A tryptophan on a strand near the start of the chain is the landmark of this site, which also takes in other strands, helices and loops. The target is a Gfo/Idh/MocA family protein from Tetragenococcus koreensis, possibly just one domain of it, and the binder is a nanobody.

Target sequence: MRNYQWGIIGTGDIAHQFVSQFKNNQSSISGVAARNFEKTKAFAQEYSIPSAYETVEELLDNPEIDMVYVAVPNNIHHYYITKSLQKGKHVLCGMCQIF

Starting nanobody: EVQLQASGGGLVQPGGSLRLSCAASGIDLGFVNLSWYRQAPGKQREVVATILGAGYTVYQDSVEGRFTISRDMAKNTVYLQMNSLKPEDTAVYFCNALDFSRGFEDYWGQGTQVTVSS

The two are predicted to dock like this:
């Protein structure tokens, strides 16, 4: 089982659901980014996430982040999924998954 | 144990087509993200196409409209249909599975060579 560092893209309800249910002791959520930096900072504080990034690009440029949870609406998630994959990250998409 | 076996590469003229296959064993395709990557000589490995566990597909800009990723759940196989091939598509192609049902382990198949003659 690998240890992954997770980045979160988005701070809406789907992001809250993912982070609040995150129970993997071998992985951690190390960063969050969204369009609204004040909401991003509040989200990071709420869940004790070490880094709130001013832009998604800053999050994706961090080589220590291995996994990205894309929690943005369908009309923009394609761009962030594509960018995350191009930066060498594994991607999980909250808006396009069926549980 | 998980195994991915890629096949279907070959030599093709510009404008031609190839279909790559990646047969999977030891995993359930409904619980993995499946990707095709390629690596040209002297270049970094880059993602080409991904199909998420729920069936959502994503393509690199340079291949969108020409390549199609798909899967056959009954055969536990993922495909990459490559049409309108160009010399810049020449690379070794690899399949990758990220298994999010078993601790987010990722698995790599061996590469298959695609050569588009100029």
């Amino acid at each position: 089982m690998r240890n992954y560092q997770w980045g979160i893209i988005g701070t809406g309800d789907i992001a809250h659901q993912f982070v609040s249910q995150f129970k993997n002791n071998q992985s951690s959520i190390s960063g969050v980014a969204a369009r609204n930096f004040e909401k991003t900072k509040a989200f990071a504080q709420e869940y004790s996430i070490p880094s709130a990034y001013e832009t998604v690009e800053e999050l994706l440029d961090n080589p220590e982040i291995d996994m990205v949870y894309v929690a943005v609406p369908n009309n923009i998630h394609h761009y962030y999924i594509t960018k995350s994959l191009q930066k060498g990250k594994h991607v999980l998409c909250g808006m396009c998954q069926i549980f | 144990e998980v195994q991915l076996q890629a096949s279907g590469g070959g030599l093709v003229q510009p404008g031609g087509s190839l279909r790559l296959s990646c047969a999977a064993s030891g995993i359930d395709l409904g619980f993995v993200n499946l990707s095709w990557y390629r690596q040209a000589p002297g270049k970094q490995r880059e993602v080409v196409a991904t199909i998420l566990g729920a069936g959502y597909t994503v393509y690199q800009d340079s291949v969108e409209g020409r390549f199609t990723i798909s899967r056959d759940m009954a055969k536990n196989t993922v495909y990459l249909q490559m049409n309108s091939l160009k010399p810049e598509d020449t690379a070794v192609y690899f399949c990758n599975a990220l298994d999010f049902s078993r601790g987010f382990e990722d698995y790599w198949g061996q590469g298959t060579q695609v050569t588009v003659s100029s």

Numbering runs sequentially along each chain and follows no antibody scheme. However plausible they look, all structures and binding effects here are computed, not measured.

At the start, the binder's CDR2 lies against the target helix spanning His78 to Leu85, while CDR3 covers target Tyr4, Trp6, Met67, His90 and Leu92. Every swap is made in the binder, on the running best.

The first variant changes alanine 54 to isoleucine in CDR2, where the alanine rests against target Gln97. The swap is predicted to weaken binding, so the starting design stays. No reliable bound structure emerges. One possibility is that a side chain branched close to the backbone fits poorly beside this target loop.

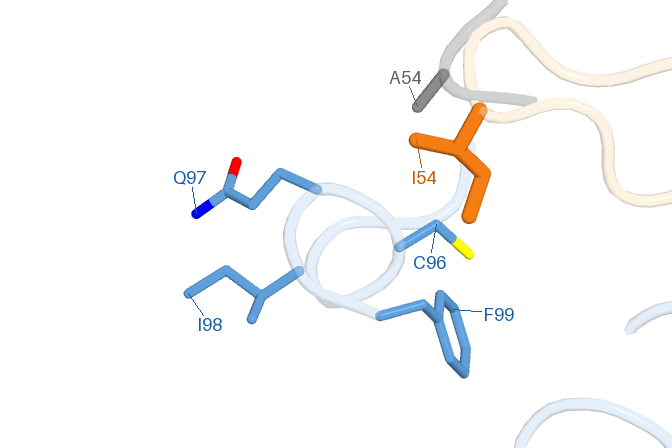
Alanine 54 to isoleucine, with the old side chain gray, the new one orange, and target Cys96, Gln97, Ile98 and Phe99 blue. Only one of the repeated predictions is pictured each time, with dashes for its possible hydrogen bonds; some don't hold up in repeat predictions, and the text doesn't count them.

The same contact with target Gln97 is at stake in alanine 54 to aspartate. Against the running best, this variant wins on predicted affinity and is carried forward. Asp54 itself makes no lasting contact. Binder Tyr56 moves its hydrogen bond from target His78 to Thr82, and binder Tyr59 and Gln60 gain hydrogen bonds to target Gln86, while some packing on target Leu85 and Tyr4 goes. The benefit seems indirect, and the contacts do not establish its cause.

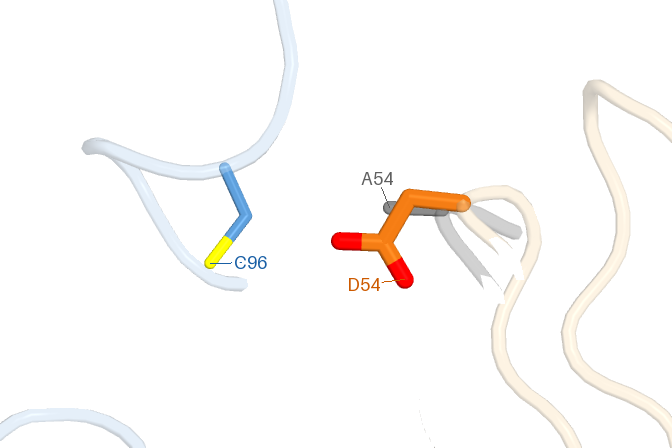
Alanine 54 to aspartate, shown with target Cys96.

Tyrosine 56 to histidine alters a CDR2 ring that lies against target His78 and Ile81 and hydrogen-bonds to Thr82. This binder is expected to bind much more loosely, and the tyrosine stays. The variant cannot be placed on the target with confidence. Histidine is shorter and more polar, so it probably cannot both cover the helix and reach the threonine.

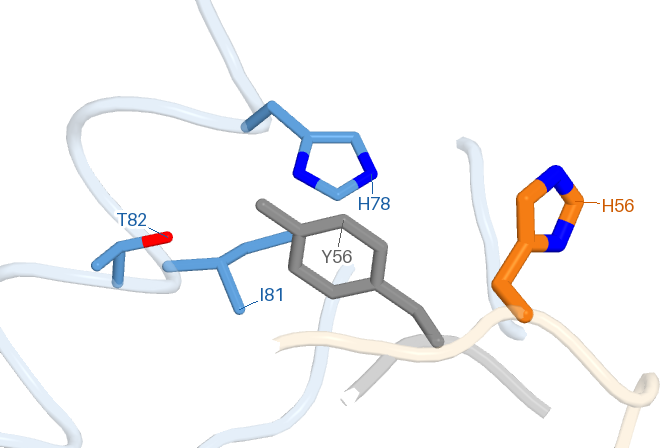
Tyrosine 56 to histidine beside target His78, Ile81 and Thr82.

Also in CDR2, leucine 52 to methionine replaces a residue that only grazes target Ile81 and Leu85. The predicted call is greatly reduced binding, and the swap is dropped. There is no dependable structure, and such light contacts do not explain so large a loss. The leucine may help shape its own loop in a way flexible methionine cannot.

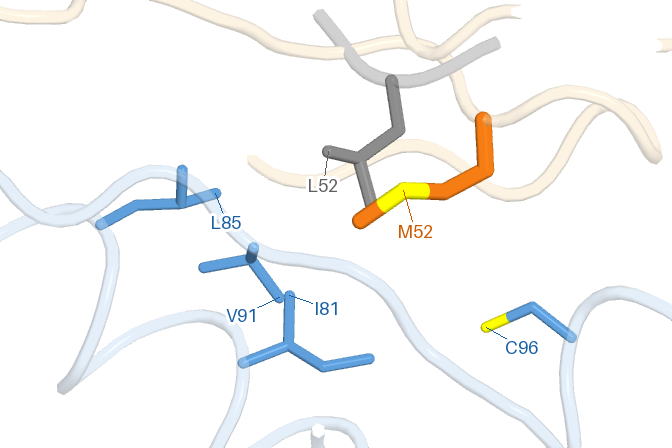
Leucine 52 to methionine, with target Ile81, Leu85, Val91 and Cys96.

In CDR3, aspartate 106 to serine changes a residue that forms a salt bridge with target Arg2, hydrogen-bonds to Tyr4 and His90, and leans on that histidine. With serine, the modelled grip is worse, so the aspartate remains. Ser106 only brushes target Tyr4 and His90, and binder Phe100 loses touch with target Phe99. Serine likely gives up the polar links without offering enough surface in return.

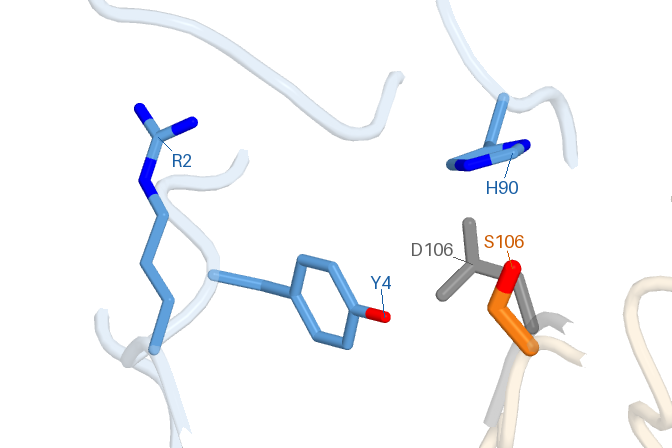
Aspartate 106 to serine near target Arg2, Tyr4 and His90.

Asparagine 33 to tyrosine involves a CDR1 residue that hydrogen-bonds to the backbone of target Val91. The swap is predicted to weaken binding sharply and is not kept. No trustworthy placement results. A compact amide suits an exposed strand backbone, whereas the long tyrosine ring probably overshoots that bond and crowds the interface.

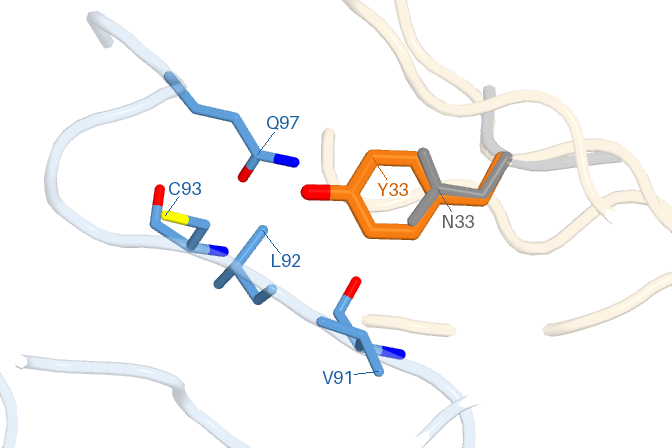
Asparagine 33 to tyrosine, with target Val91, Leu92, Cys93 and Gln97.

Leucine 98 to asparagine changes a CDR3 side chain nestled against target Met67 and His90. The variant loses heavily to the running best on computed affinity and is set aside. Its bound arrangement is uncertain. The two side chains are roughly alike in size, which suggests that the cost lies in burying a polar amide on a largely nonpolar patch.

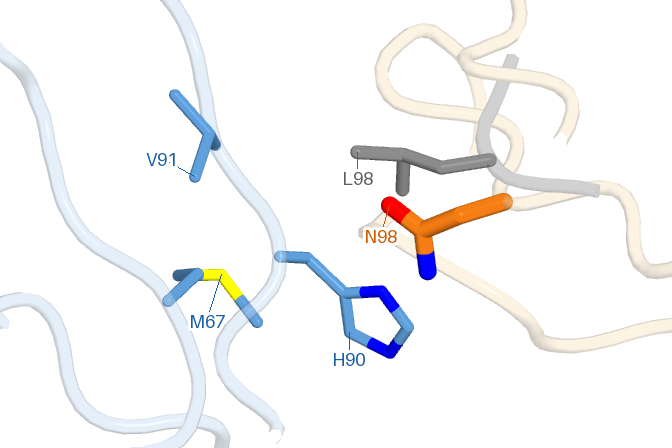
Leucine 98 to asparagine beside target Met67, His90 and Val91.

Further along CDR3, phenylalanine 100 to glutamate replaces a ring that sits on target Leu92 and Phe99. This binder is expected to hold the target far more loosely, so the ring stays. No convincing complex is obtained. Those greasy neighbors presumably offer a carboxylate nothing to make up for the water it would shed.

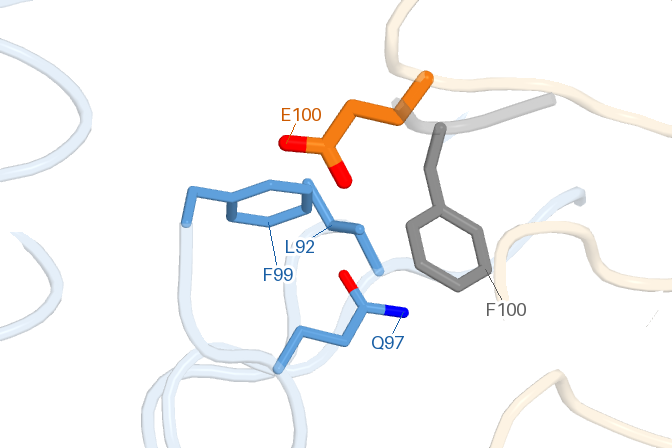
Phenylalanine 100 to glutamate, with target Leu92, Gln97 and Phe99.

Aspartate 106 to phenylalanine returns to the residue that links to target Arg2, Tyr4 and His90. The prediction is reduced binding, and the running best stands. The new contacts cannot be read reliably. The ring removes the side chain's polar bonds and may be too bulky to settle in their place.

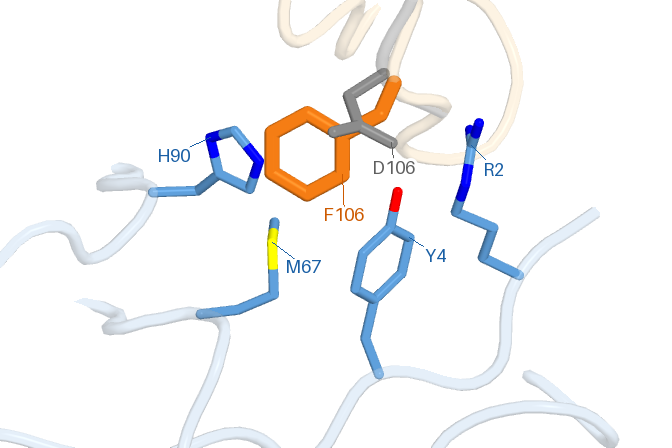
Aspartate 106 to phenylalanine near target Arg2, Tyr4, Met67 and His90.

Aspartate 54 to glycine removes a side chain with no stable partner on the target. With glycine, the predicted grip is about the same, and Asp54 is retained. Gly54 skims target Cys96 and Phe99. Binder Tyr56 turns its hydrogen bond back to target His78, binder Val47 regains target Leu85, and the bonds from binder Tyr59 and Gln60 to target Gln86 disappear. The two arrangements along the helix appear to be worth about the same.

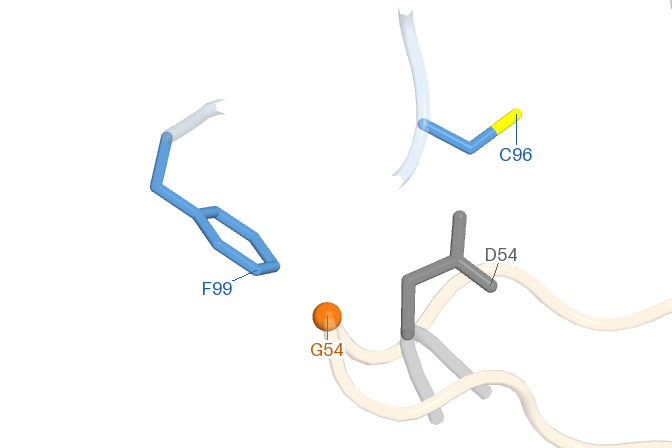
Aspartate 54 to glycine, with target Cys96 and Phe99.

Aspartate 106 to valine again replaces the residue that pairs with target Arg2 and hydrogen-bonds to Tyr4 and His90. The swap strengthens predicted binding and joins the running best. Val106 sits against target Tyr4 and His90, and binder Leu52 now meets target Ile81. Set beside serine and phenylalanine, this suggests that a compact nonpolar group fits these rings well enough to outweigh the lost salt bridge.

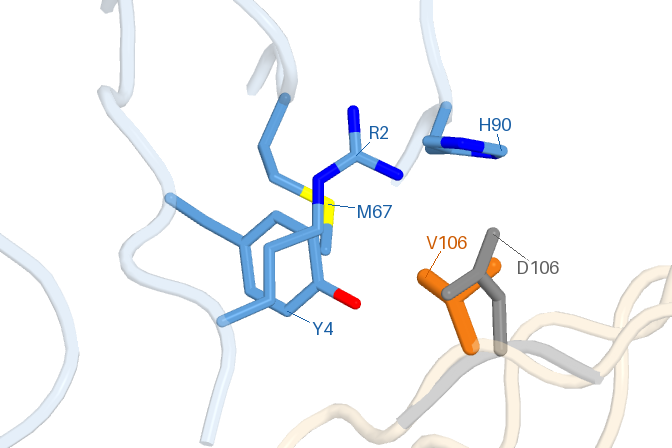
Aspartate 106 to valine near target Arg2, Tyr4, Met67 and His90.

Aspartate 54 to leucine changes a residue that now just reaches target Cys96. Against the running best, the variant ties on computed affinity and is not adopted. Leu54 lies along target Cys96, Gln97 and Ile98, and binder Asn33 gains a hydrogen bond to target Gln97. Among other shifts, binder Phe31 leaves target Phe99 and binder Leu52 trades target Ile81 for Cys96. The gains and losses may cancel, or packing from this position may be worth little.

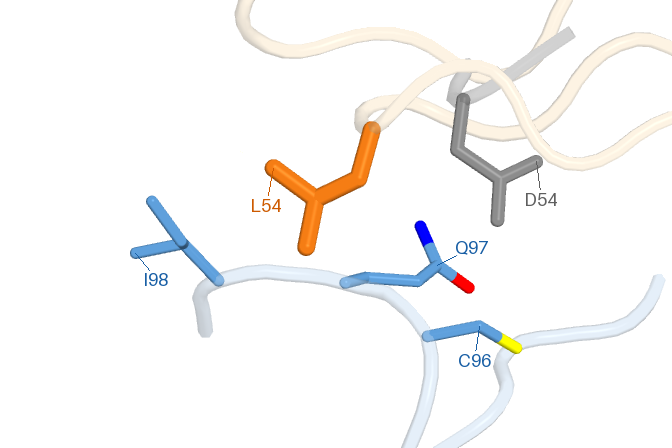
Aspartate 54 to leucine beside target Cys96, Gln97 and Ile98.

In CDR1, phenylalanine 31 to tyrosine adds a hydroxyl to a ring that touches target Phe99. This binder is expected to bind much like the running best, which keeps its phenylalanine. Tyr31 has no persistent contact with the target, so the original ring contact probably contributes little.

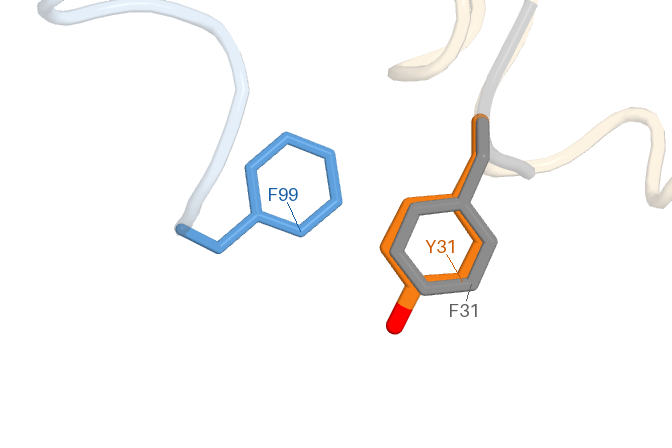
Phenylalanine 31 to tyrosine, shown with target Phe99.

Leucine 98 to phenylalanine revisits the side chain lying on target Met67 and His90. The predicted call is greatly enhanced binding, and the variant becomes the running best. Phe98 keeps both partners and extends to target Trp6, Val91 and Leu92, although binder Phe31 and Leu52 lose their packing on target Phe99 and Ile81. The broad ring likely fills hydrophobic space over the strands that leucine leaves open.

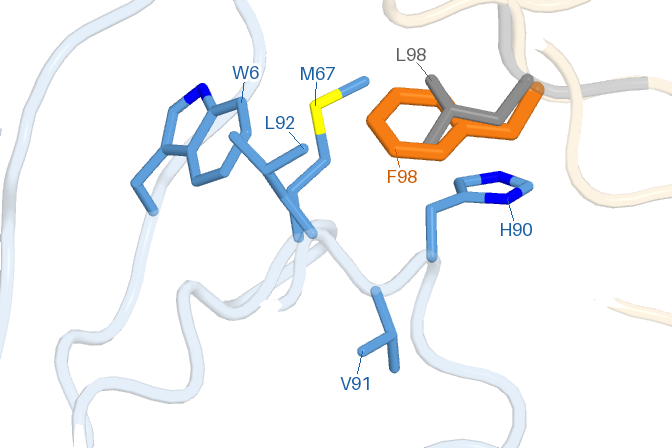
Leucine 98 to phenylalanine among target Trp6, Met67, His90, Val91 and Leu92.

Two swaps come together next, glycine 30 to arginine in CDR1 and glycine 53 to serine in CDR2. Neither glycine has a steady hold on the target. With both swaps, the modelled grip is better, and both are carried forward. Ser53 hydrogen-bonds to target Gln97, while Arg30 finds no regular partner. Binder Tyr56 gains packing on target Ile81, and binder Phe98 loses target Leu92. The serine's bond is a plausible contributor, but neither swap is tested alone, so the credit cannot be assigned.

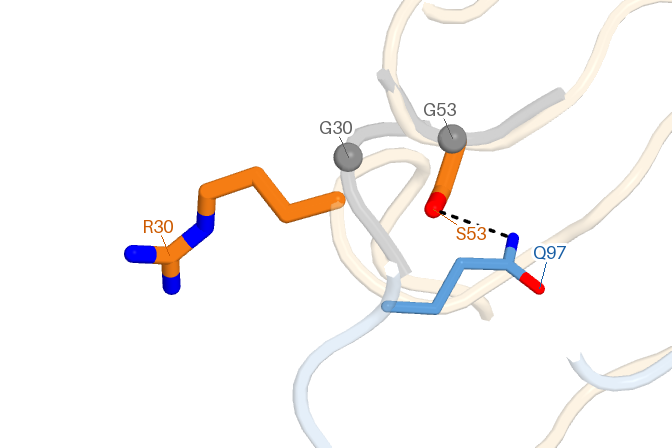
Glycine 53 to serine and glycine 30 to arginine, with target Gln97.

Phenylalanine 104 to leucine changes a CDR3 ring surrounded by target Trp6, Phe18, Met67, Leu92 and Phe99. The swap is predicted to weaken binding and is discarded. Leu104 reaches only Trp6 of that group. Binder Phe98 recovers target Leu92, but binder Asn33 and Ser53 lose their bonds to target Gln97, and binder Tyr56 slips off target Ile81. Leucine seems too small to span this hydrophobic cluster.

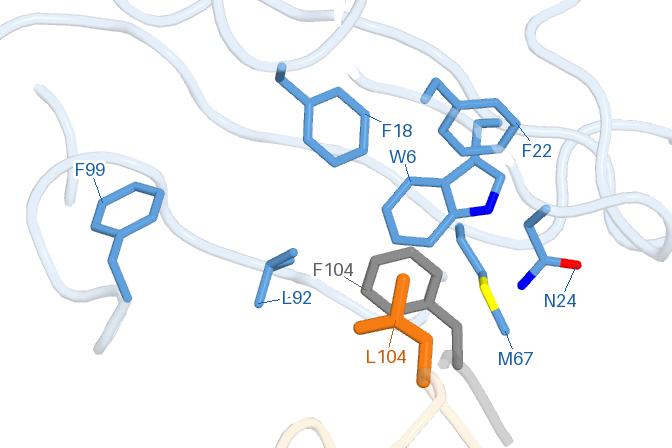
Phenylalanine 104 to leucine among target Trp6, Phe18, Met67, Leu92 and Phe99.

Tyrosine 56 to asparagine replaces the ring that covers target His78 and Ile81 and bonds to Thr82. The variant loses to the running best on predicted affinity, so the tyrosine remains. Asn56 hydrogen-bonds to the backbone of target Ile98 instead. Binder Tyr37 and Leu52 pick up target Gly88 and Leu85, while binder Asn33 loses target Gln97. As with histidine, a shorter polar residue apparently cannot replace tyrosine's coverage of the helix.

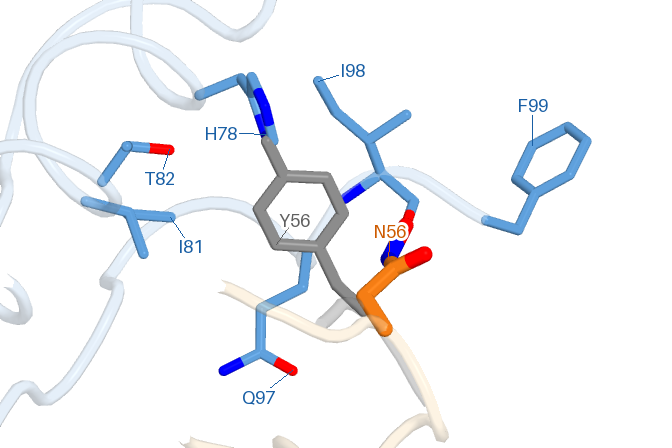
Tyrosine 56 to asparagine, with target His78, Ile81, Thr82 and Ile98.

Phenylalanine 98 to glutamine exchanges the ring set against target Trp6, Met67, His90 and Val91. This binder is expected to bind far more loosely and is not kept. Gln98 still touches target His90 and hydrogen-bonds to the Val91 backbone, but it no longer covers Trp6 or Met67. Binder Asn33 and Ser53 also lose their bonds to target Gln97. Together with the asparagine result, this suggests that an amide is a poor substitute for nonpolar surface here, even when it finds a partner.

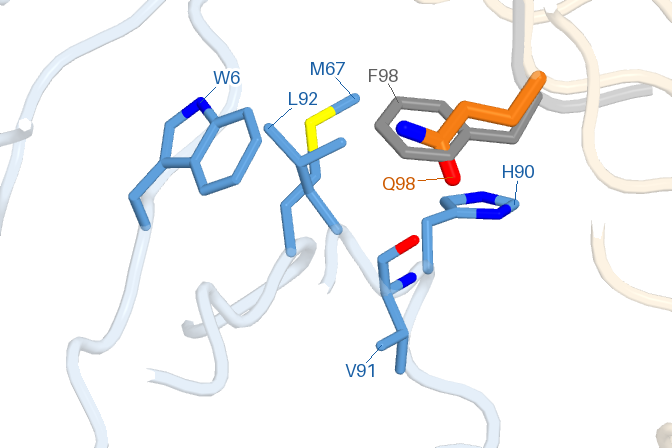
Phenylalanine 98 to glutamine among target Trp6, Met67, His90, Val91 and Leu92.

The best design overall carries glycine 30 to arginine, glycine 53 to serine, alanine 54 to aspartate, leucine 98 to phenylalanine and aspartate 106 to valine. It is predicted to bind far better than the start, and its interface is modelled with confidence.

Final nanobody: EVQLQASGGGLVQPGGSLRLSCAASGIDLRFVNLSWYRQAPGKQREVVATILSDGYTVYQDSVEGRFTISRDMAKNTVYLQMNSLKPEDTAVYFCNAFDFSRGFEVYWGQGTQVTVSS

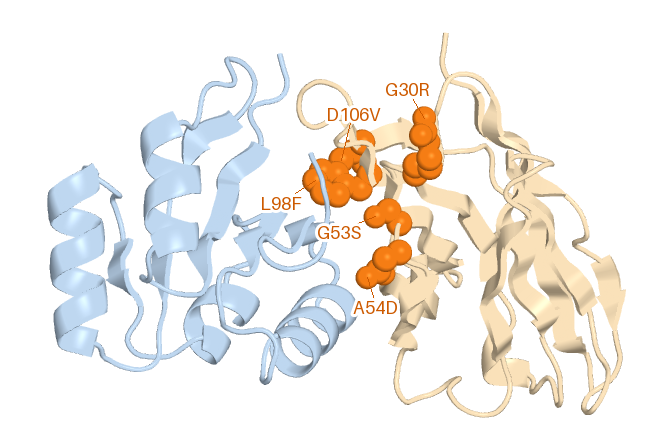
The whole final complex, with the target pale blue, the binder pale orange, and side chains that differ from the start as orange spheres.

Above all, the predictions favor a CDR3 that covers the target's hydrophobic surface around Trp6, Met67 and Leu92. Phenylalanine does better than leucine at binder positions 98 and 104, and far better than glutamate at 100. At binder position 106, facing target Tyr4 and His90, compact valine is preferred even to a salt-bridging aspartate.

Around that core, they favor binder Tyr56 on the target helix, the small amide of binder Asn33 at the target's Val91 backbone, and leucine at binder position 52 despite its sparse contacts. Binder Arg30 and Ser53 are supported only as a pair. Binder position 54 accepts aspartate, glycine or leucine about equally, and position 31 takes phenylalanine or tyrosine.

In the binder, the predictions argue against amides at 98, a negative charge at 100, a smaller side chain at 104, and serine or phenylalanine at 106. They also disfavor tyrosine at 33, methionine at 52, isoleucine at 54 and shorter polar residues at 56.